Biochemist: The target is a DUF7644 domain-containing protein: MNKFKKWFNKKILGNINSVYKVTYKYTTQSGREEDLVIRVIESNTVKAKYKADDLVMSKIAYKDNIKFVNIREE

The starting nanobody, numbered sequentially, is: QVQLQESGGGLVQAGGSLTLSCAVSGLTRSLLAFGWFRQAPGKEREFVAAILWGGAGTYYTDSVKGRFTISRDNAKNTVFLQMNSLKPEDTAVYYCAASYYFFETSSGAGYVFDYWGQGTQVTVSS

The predicted pose of the binder on its target:
Amino acid sequence: MNKFKKWFNKKILGNINSVYKVTYKYTTQSGREEDLVIRVIESNTVKAKYKADDLVMSKIAYKDNIKFVNIREE
Amino acid sequence: QVQLQESGGGLVQAGGSLTLSCAVSGLTRSLLAFGWFRQAPGKEREFVAAILWGGAGTYYTDSVKGRFTISRDNAKNTVFLQMNSLKPEDTAVYYCAASYYFFETSSGAGYVFDYWGQGTQVTVSS
């Protein structure tokens, strides 16, 4: 597959999966800000953000004051 | 359904080495993370090591750093734990784990895995 077809499949069609690093910030009980990072496999940023949010809500006990910071493809 | 099967456990003298293997079957798509956990009698299961797909890194609990090495065969979806300089305190049932996601945090959230093997016994004698 040439570079244009690979780029087009990934960027436009969302056909190729990547690892997305999704970073949130939360405040500990002591008042310290800390990062929560989740990595997910998805085909585009929108799906990756949705999956990360769902996992945070379902798997993380401390989710009060949690704020999205950024998402990047790795 | 994803299935994990550990092998390579056994009895070894202190200072010795073992290599654990974990074979994965039933995949419909690539797993993001593999991990090893262990549980000694009367104790809670504890994290040992993890490795991420795509070269995103390896993780170790402090007590095994420098002695244990996690690795994977990307072509076969097989994970290994090379255990060197074994101590009696390493005696435990070792479990392979896998997941499509991976958390990083000091609160232990980065050690949530969805799929688990049945375990393999490692016994380190004095």

None of these binders has been made or tested; all structures and binding effects are predictions.

If the Arg29Met, Phe103Tyr variant were made, would it lose grip on the target?

Structural biologist: Yes, its predicted grip would loosen greatly, leaving no reliable pose. Binder Phe103 nestles against target Leu36, Ile38, Leu55, Val56, Lys59 and Ile60. This largely greasy patch may dislike a hydroxyl, though either change could be responsible. The starting design remains our baseline.

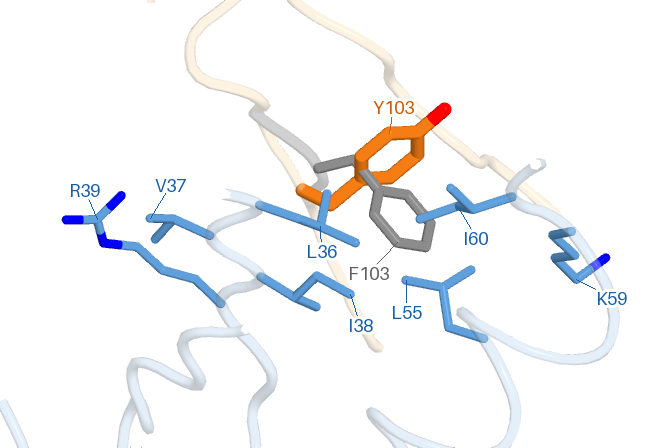
Phe103Tyr beside target Leu36, Ile38 and Leu55, with the old side chain gray, the new orange and target residues blue. Each close-up shows one of several predicted models, with close polar atoms joined by dashes; the text counts only contacts that most of the models share.

Biochemist: Might Trp53Ser, Glu104Gln and Ala109Pro make it bind more poorly?

Structural biologist: No; binding should be similar, so the baseline stays. Binder position 53 loses most of its packing, and 104 trades its salt bridge to target Arg39 for a hydrogen bond. Its backbone bond to target Val37 survives, and binder Val112 now packs against target Lys59, perhaps compensating.

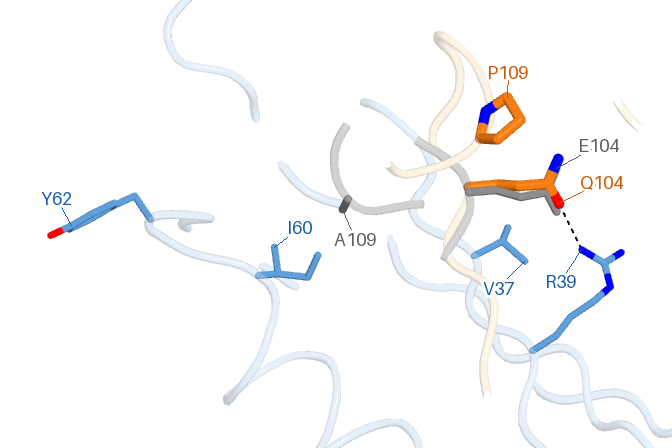
Glu104Gln and Ala109Pro with target Val37, Arg39, Ile60 and Tyr62.

Biochemist: What happens to affinity with Leu32Phe and Thr105Phe?

Structural biologist: Predicted affinity falls sharply. Binder Phe105 gains packing, but positions 32 and 103 lose target Val40 and Val56, respectively. The bulky rings may disturb the fit.

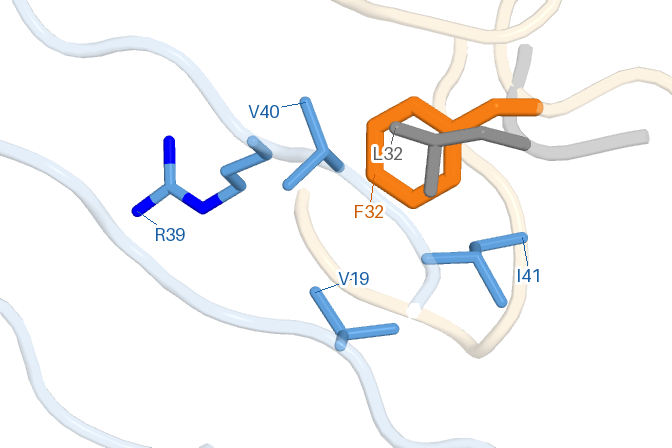
Leu32Phe with target Val19, Arg39, Val40 and Ile41.

Biochemist: After Phe102Ile and Ser106Lys, how well does it bind?

Structural biologist: Probably far less well. In the baseline, binder Phe102 bonds backbone to backbone with target Arg39, and binder Ser106 grazes target Glu34. Without a dependable new pose, the cause is unclear.

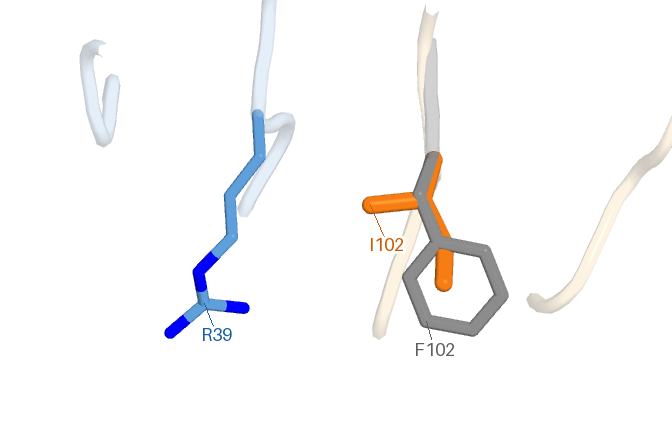
Phe102Ile beside target Arg39.

Biochemist: Tell me whether Gly54Arg and Val112Gly affect binding.

Structural biologist: They seem to: predicted binding improves, making this the baseline. Binder Arg54 brushes target Asn17, while binder position 112 gives up a faint contact. Binder Arg29 also no longer sits near target Lys51, possibly easing repulsion between positive charges.

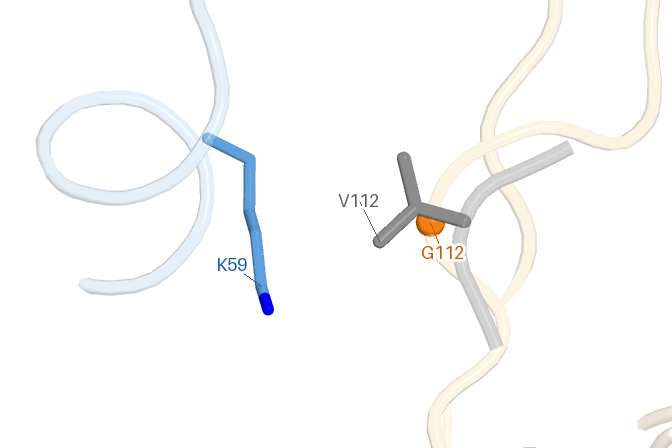
Val112Gly beside target Lys59.

Biochemist: Assess whether the Leu32Phe, Tyr100Phe, Phe103Gln variant is likely to gain or lose affinity.

Structural biologist: Likely to lose a great deal; no convincing pose emerges. Polar glutamine may suit the hydrophobic patch around target Ile38 poorly, but the three changes cannot be separated.

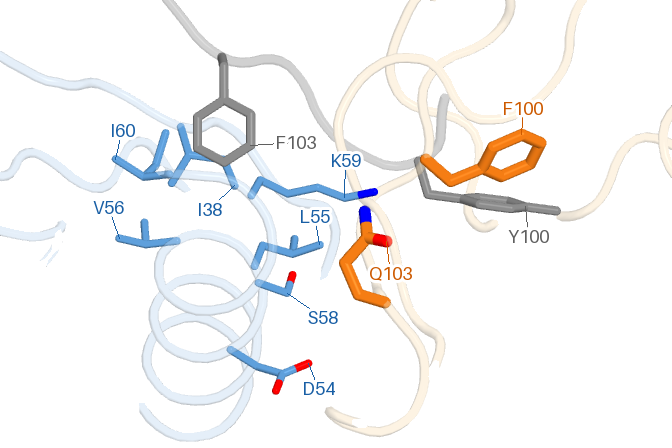
Phe103Gln and Tyr100Phe, laid onto the earlier pose, with target Ile38, Leu55 and Lys59.

Biochemist: Would a Trp53Thr, Phe102Trp, Phe103Ile variant lose grip?

Structural biologist: No, its modelled grip would tighten, and all three changes carry forward. Binder Trp102 keeps the backbone bond, while Ile103 touches only target Ile38 and Lys59. Binder Arg54 now packs against target Val19, and binder Ser107 hydrogen-bonds to target Glu34. However, binder positions 32, 53, 59 and 101 lose contacts, so the gain is not readily explained.

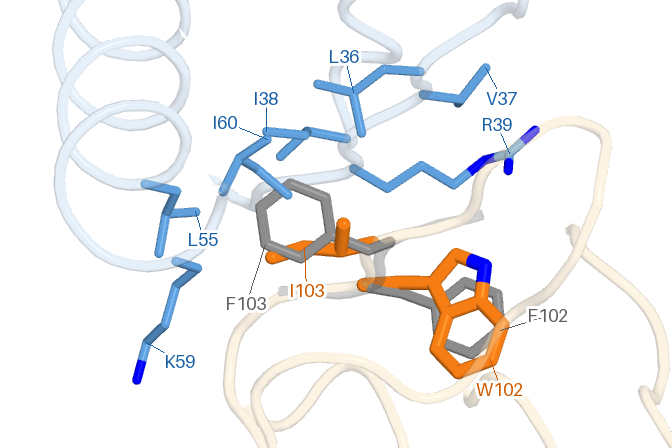
Phe103Ile and Phe102Trp with target Ile38, Arg39 and Lys59.

Biochemist: Might Gly108Arg and Tyr111Leu be expected to weaken binding?

Structural biologist: No; this design should bind better, and becomes the baseline. Neither CDR3 position steadily touches the target before or after, so the contacts offer no reason.

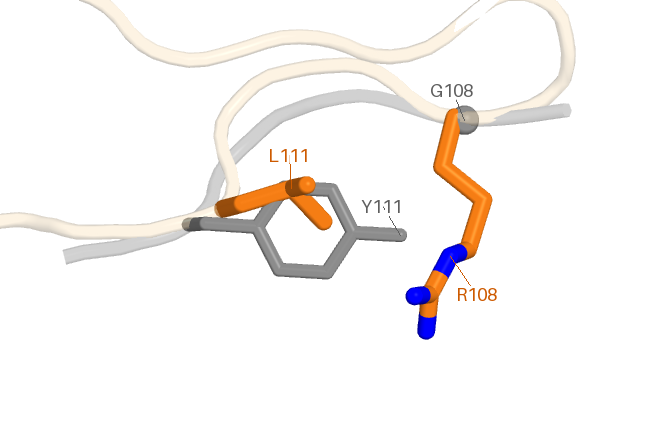
Tyr111Leu and Gly108Arg, with no target residue close enough to draw.

Biochemist: What happens to affinity when Tyr101Gln and Ser106Tyr are introduced?

Structural biologist: Computed affinity falls steeply. Target Lys59 loses its hydrogen bond from binder position 101, its packing with Ile103 and its salt bridge with Asp114. Binder Tyr106 reaches target Leu36 and Ile60 but abandons the bonds to target Asp35's backbone. The added packing apparently cannot replace that network.

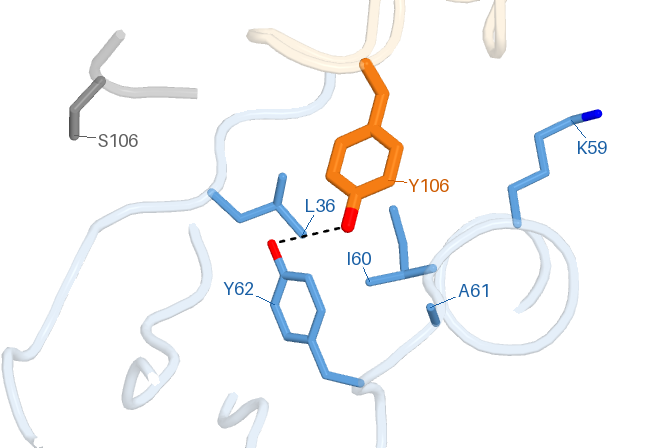
Ser106Tyr with target Leu36 and Ile60, the old binder laid onto the new pose.

Biochemist: How well does it bind after Tyr100Arg, Tyr101Trp and Ile103Pro?

Structural biologist: Probably much less well, with no trustworthy pose. Tryptophan lacks the hydroxyl that binder Tyr101 can offer target Lys59, and proline may distort the binder stretch that pairs with the target's strand.

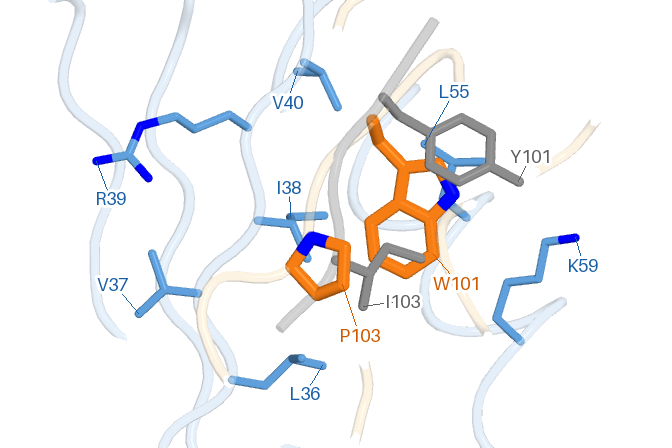
Tyr101Trp and Ile103Pro with target Ile38, Leu55 and Lys59.

Biochemist: Tell me whether Arg29Lys and Ser107Arg affect binding.

Structural biologist: They don't appear to in the prediction, so neither is kept. Binder Arg107 replaces a hydrogen bond to target Glu34 with a salt bridge, but approaches target Arg32, so attraction and repulsion may cancel. Binder position 29 still has no steady contact.

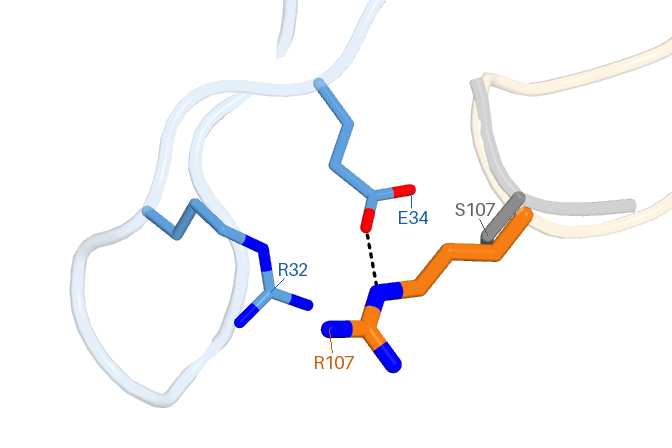
Ser107Arg with target Arg32 and Glu34.

Biochemist: Is the Glu104Leu, Thr105Val variant likely to gain or lose affinity?

Structural biologist: Likely to lose heavily. The backbone bond to target Val37 and packing against target Tyr26 persist, but nonpolar side chains cannot keep the salt bridge to target Arg39 or the hydrogen bond to target Glu34. Those polar links probably matter.

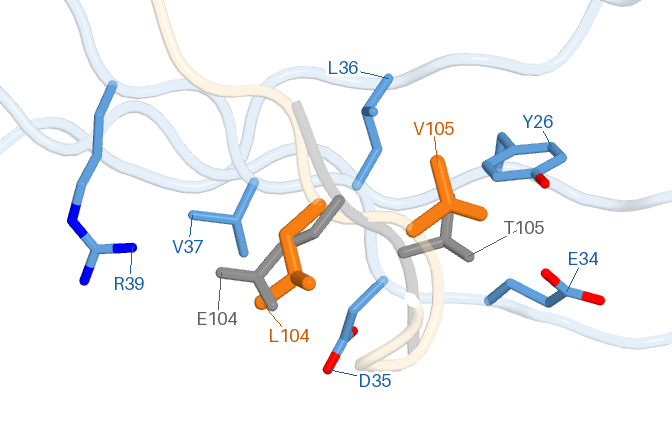
Thr105Val and Glu104Leu with target Tyr26, Glu34, Val37 and Arg39.

Biochemist: If Arg54Gly and Trp102Phe were introduced, would the grip loosen?

Structural biologist: No, the predicted grip stays about the same, and the baseline stands. Binder position 54 releases target Asn17 and Val19, but binder Leu32 picks up the latter. Binder Phe102 loses packing against target Arg39 yet keeps the backbone bond, which may matter more.

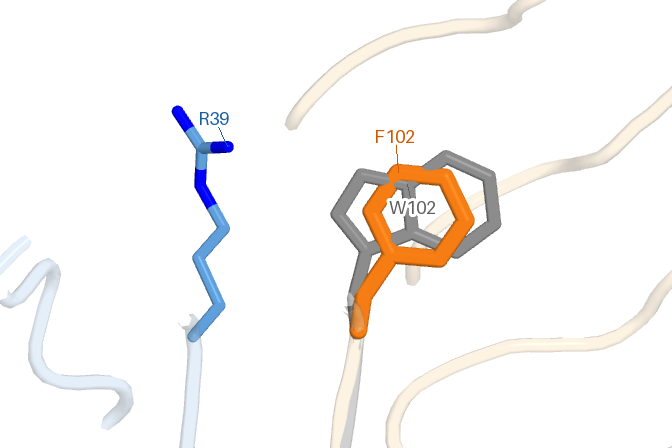
Trp102Phe beside target Arg39.

Biochemist: Might the Leu32Ile, Arg54Tyr, Ser106His variant bind more poorly?

Structural biologist: Yes, much poorer binding is expected. Binder Ile32 and Tyr54 add contacts, but position 54 loses its bond to target Asn17, and 106 its bonds to target Asp35. Since the previous design tolerates losing the former, the latter is the stronger suspect.

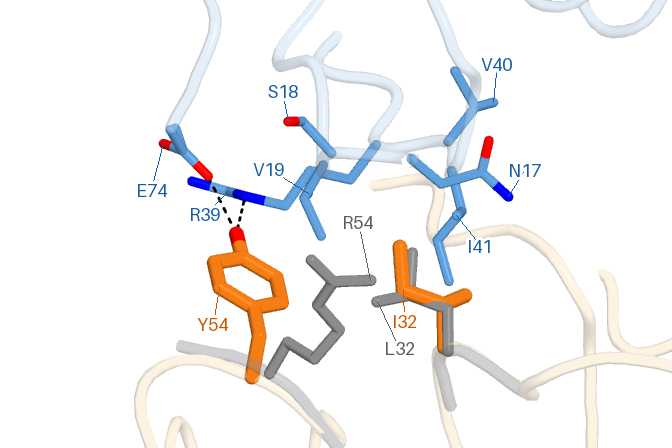
Leu32Ile and Arg54Tyr with target Asn17, Val19, Arg39 and Ile41.

Biochemist: What do Tyr100Trp, Glu104Leu and Ser107Val do to affinity?

Structural biologist: Predicted affinity plunges, and the pose becomes uncertain. Leucine and valine cannot reproduce the baseline's side-chain bonds to target Arg39 and Glu34, a plausible cause, although binder Trp100's bulk could contribute.

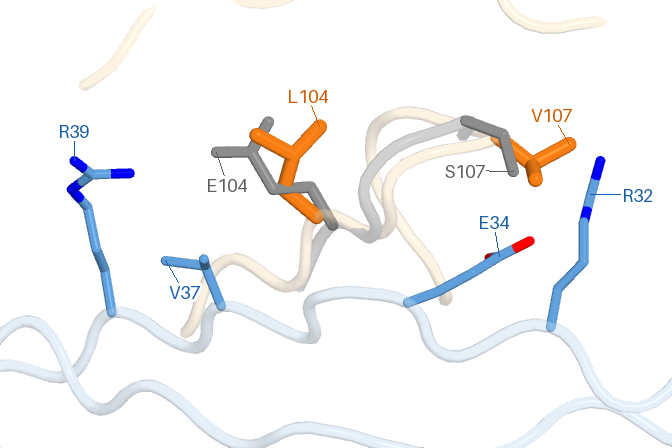
Glu104Leu and Ser107Val with target Glu34, Val37 and Arg39.

Biochemist: After Arg54Ser and Thr105Asn, how well does it bind?

Structural biologist: Probably less well than before. Binder Asn105 hydrogen-bonds to target Tyr26 and Tyr62 instead of Glu34, and binder Ser54 loses target Asn17. Binder Ser106, though unchanged, lets go of target Asp35, again suggesting that this pairing matters.

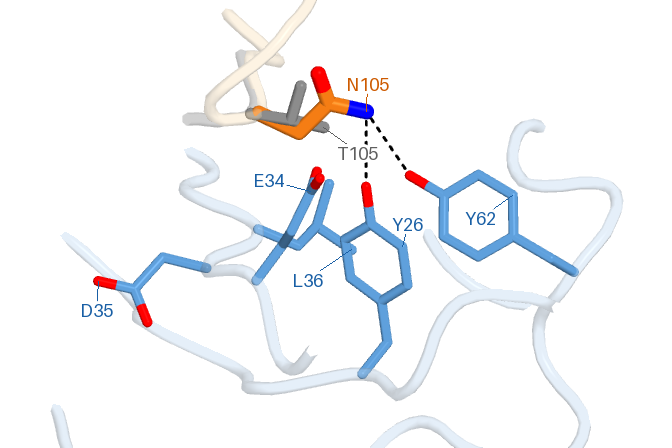
Thr105Asn with target Tyr26, Glu34, Asp35 and Tyr62.

Biochemist: Do Arg29Phe and Ala56Gly affect binding?

Structural biologist: They aren't predicted to, and the baseline stays. These binder positions, in CDR1 and CDR2, make no lasting target contact in either form.

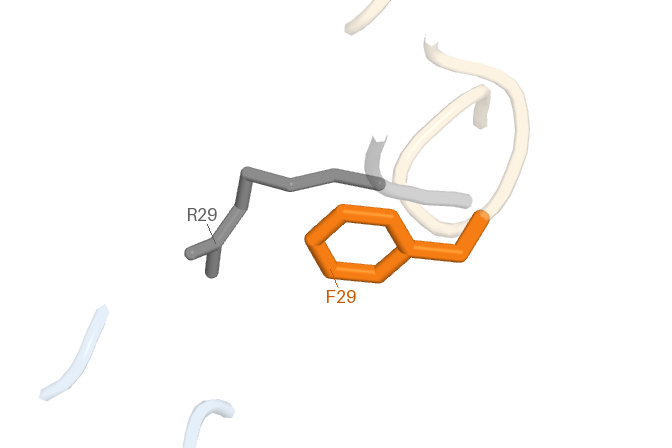
Arg29Phe, the old binder laid onto the new pose, with no target residue close enough to draw.

Biochemist: Assess whether Leu32Trp with Arg54Pro is likely to gain or lose affinity.

Structural biologist: Likely to lose a lot. Binder Trp32 keeps target Ile41 but loses Arg39, while binder Pro54 loses target Asn17 and Val19. The large ring may fit badly, or proline may distort CDR2.

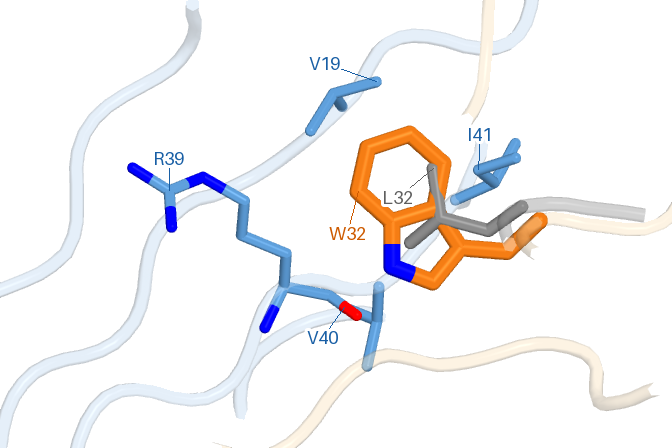
Leu32Trp with target Val19, Arg39, Val40 and Ile41.

Biochemist: Would an Arg29Ser, Tyr100Phe variant lose grip?

Structural biologist: No, its modelled grip stays about the same, so neither change is kept. Binder position 29 remains uninvolved, and 100 loses only glancing contacts with target Val40 and Ile41, which binder Leu32 and Arg54 now pack against.

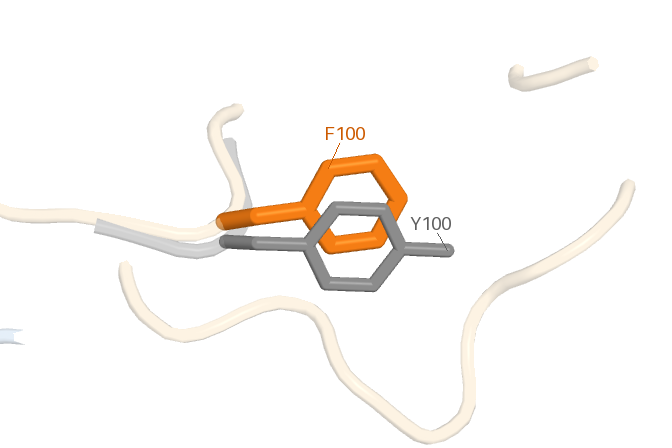
Tyr100Phe, with no target residue close enough to draw.

Biochemist: Which design is best overall?

Structural biologist: The one carrying Trp53Thr, Gly54Arg, Phe102Trp, Phe103Ile, Gly108Arg, Tyr111Leu and Val112Gly. It is predicted to bind far better than the start, with a confidently modelled interface.

Its sequence is: QVQLQESGGGLVQAGGSLTLSCAVSGLTRSLLAFGWFRQAPGKEREFVAAILTRGAGTYYTDSVKGRFTISRDNAKNTVFLQMNSLKPEDTAVYYCAASYYWIETSSRAGLGFDYWGQGTQVTVSS

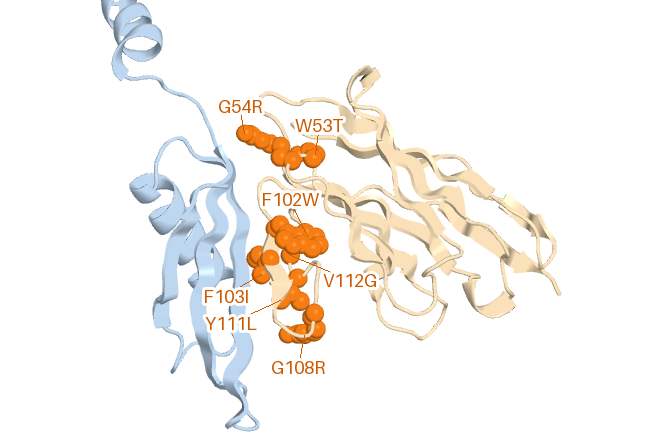
The final complex, target pale blue and binder pale orange, with side chains that differ from the start as orange spheres.

Biochemist: What does this target want from a binder?

Structural biologist: The predictions favor a CDR3 that pairs with the target's strand, binder positions 102, 104 and 106 bonding to the backbones of target Arg39, Val37 and Asp35. They favor an aromatic at 102, hydrophobic isoleucine or phenylalanine at 103, and glutamate or glutamine at 104 to engage target Arg39. Small polar residues follow: binder Thr105, Ser106 and Ser107, although 107 tolerates arginine. Alongside, binder Tyr101 and Asp114 hold target Lys59, and binder Leu32 rests against target Arg39 and Ile41.

They disfavor aromatics at binder position 32, polar residues or proline at 103, leucine at 104 and large side chains at 106. Every design combines changes, so these preferences remain inferences, but extra packing repeatedly fails to rescue predicted binding when backbone pairing is lost.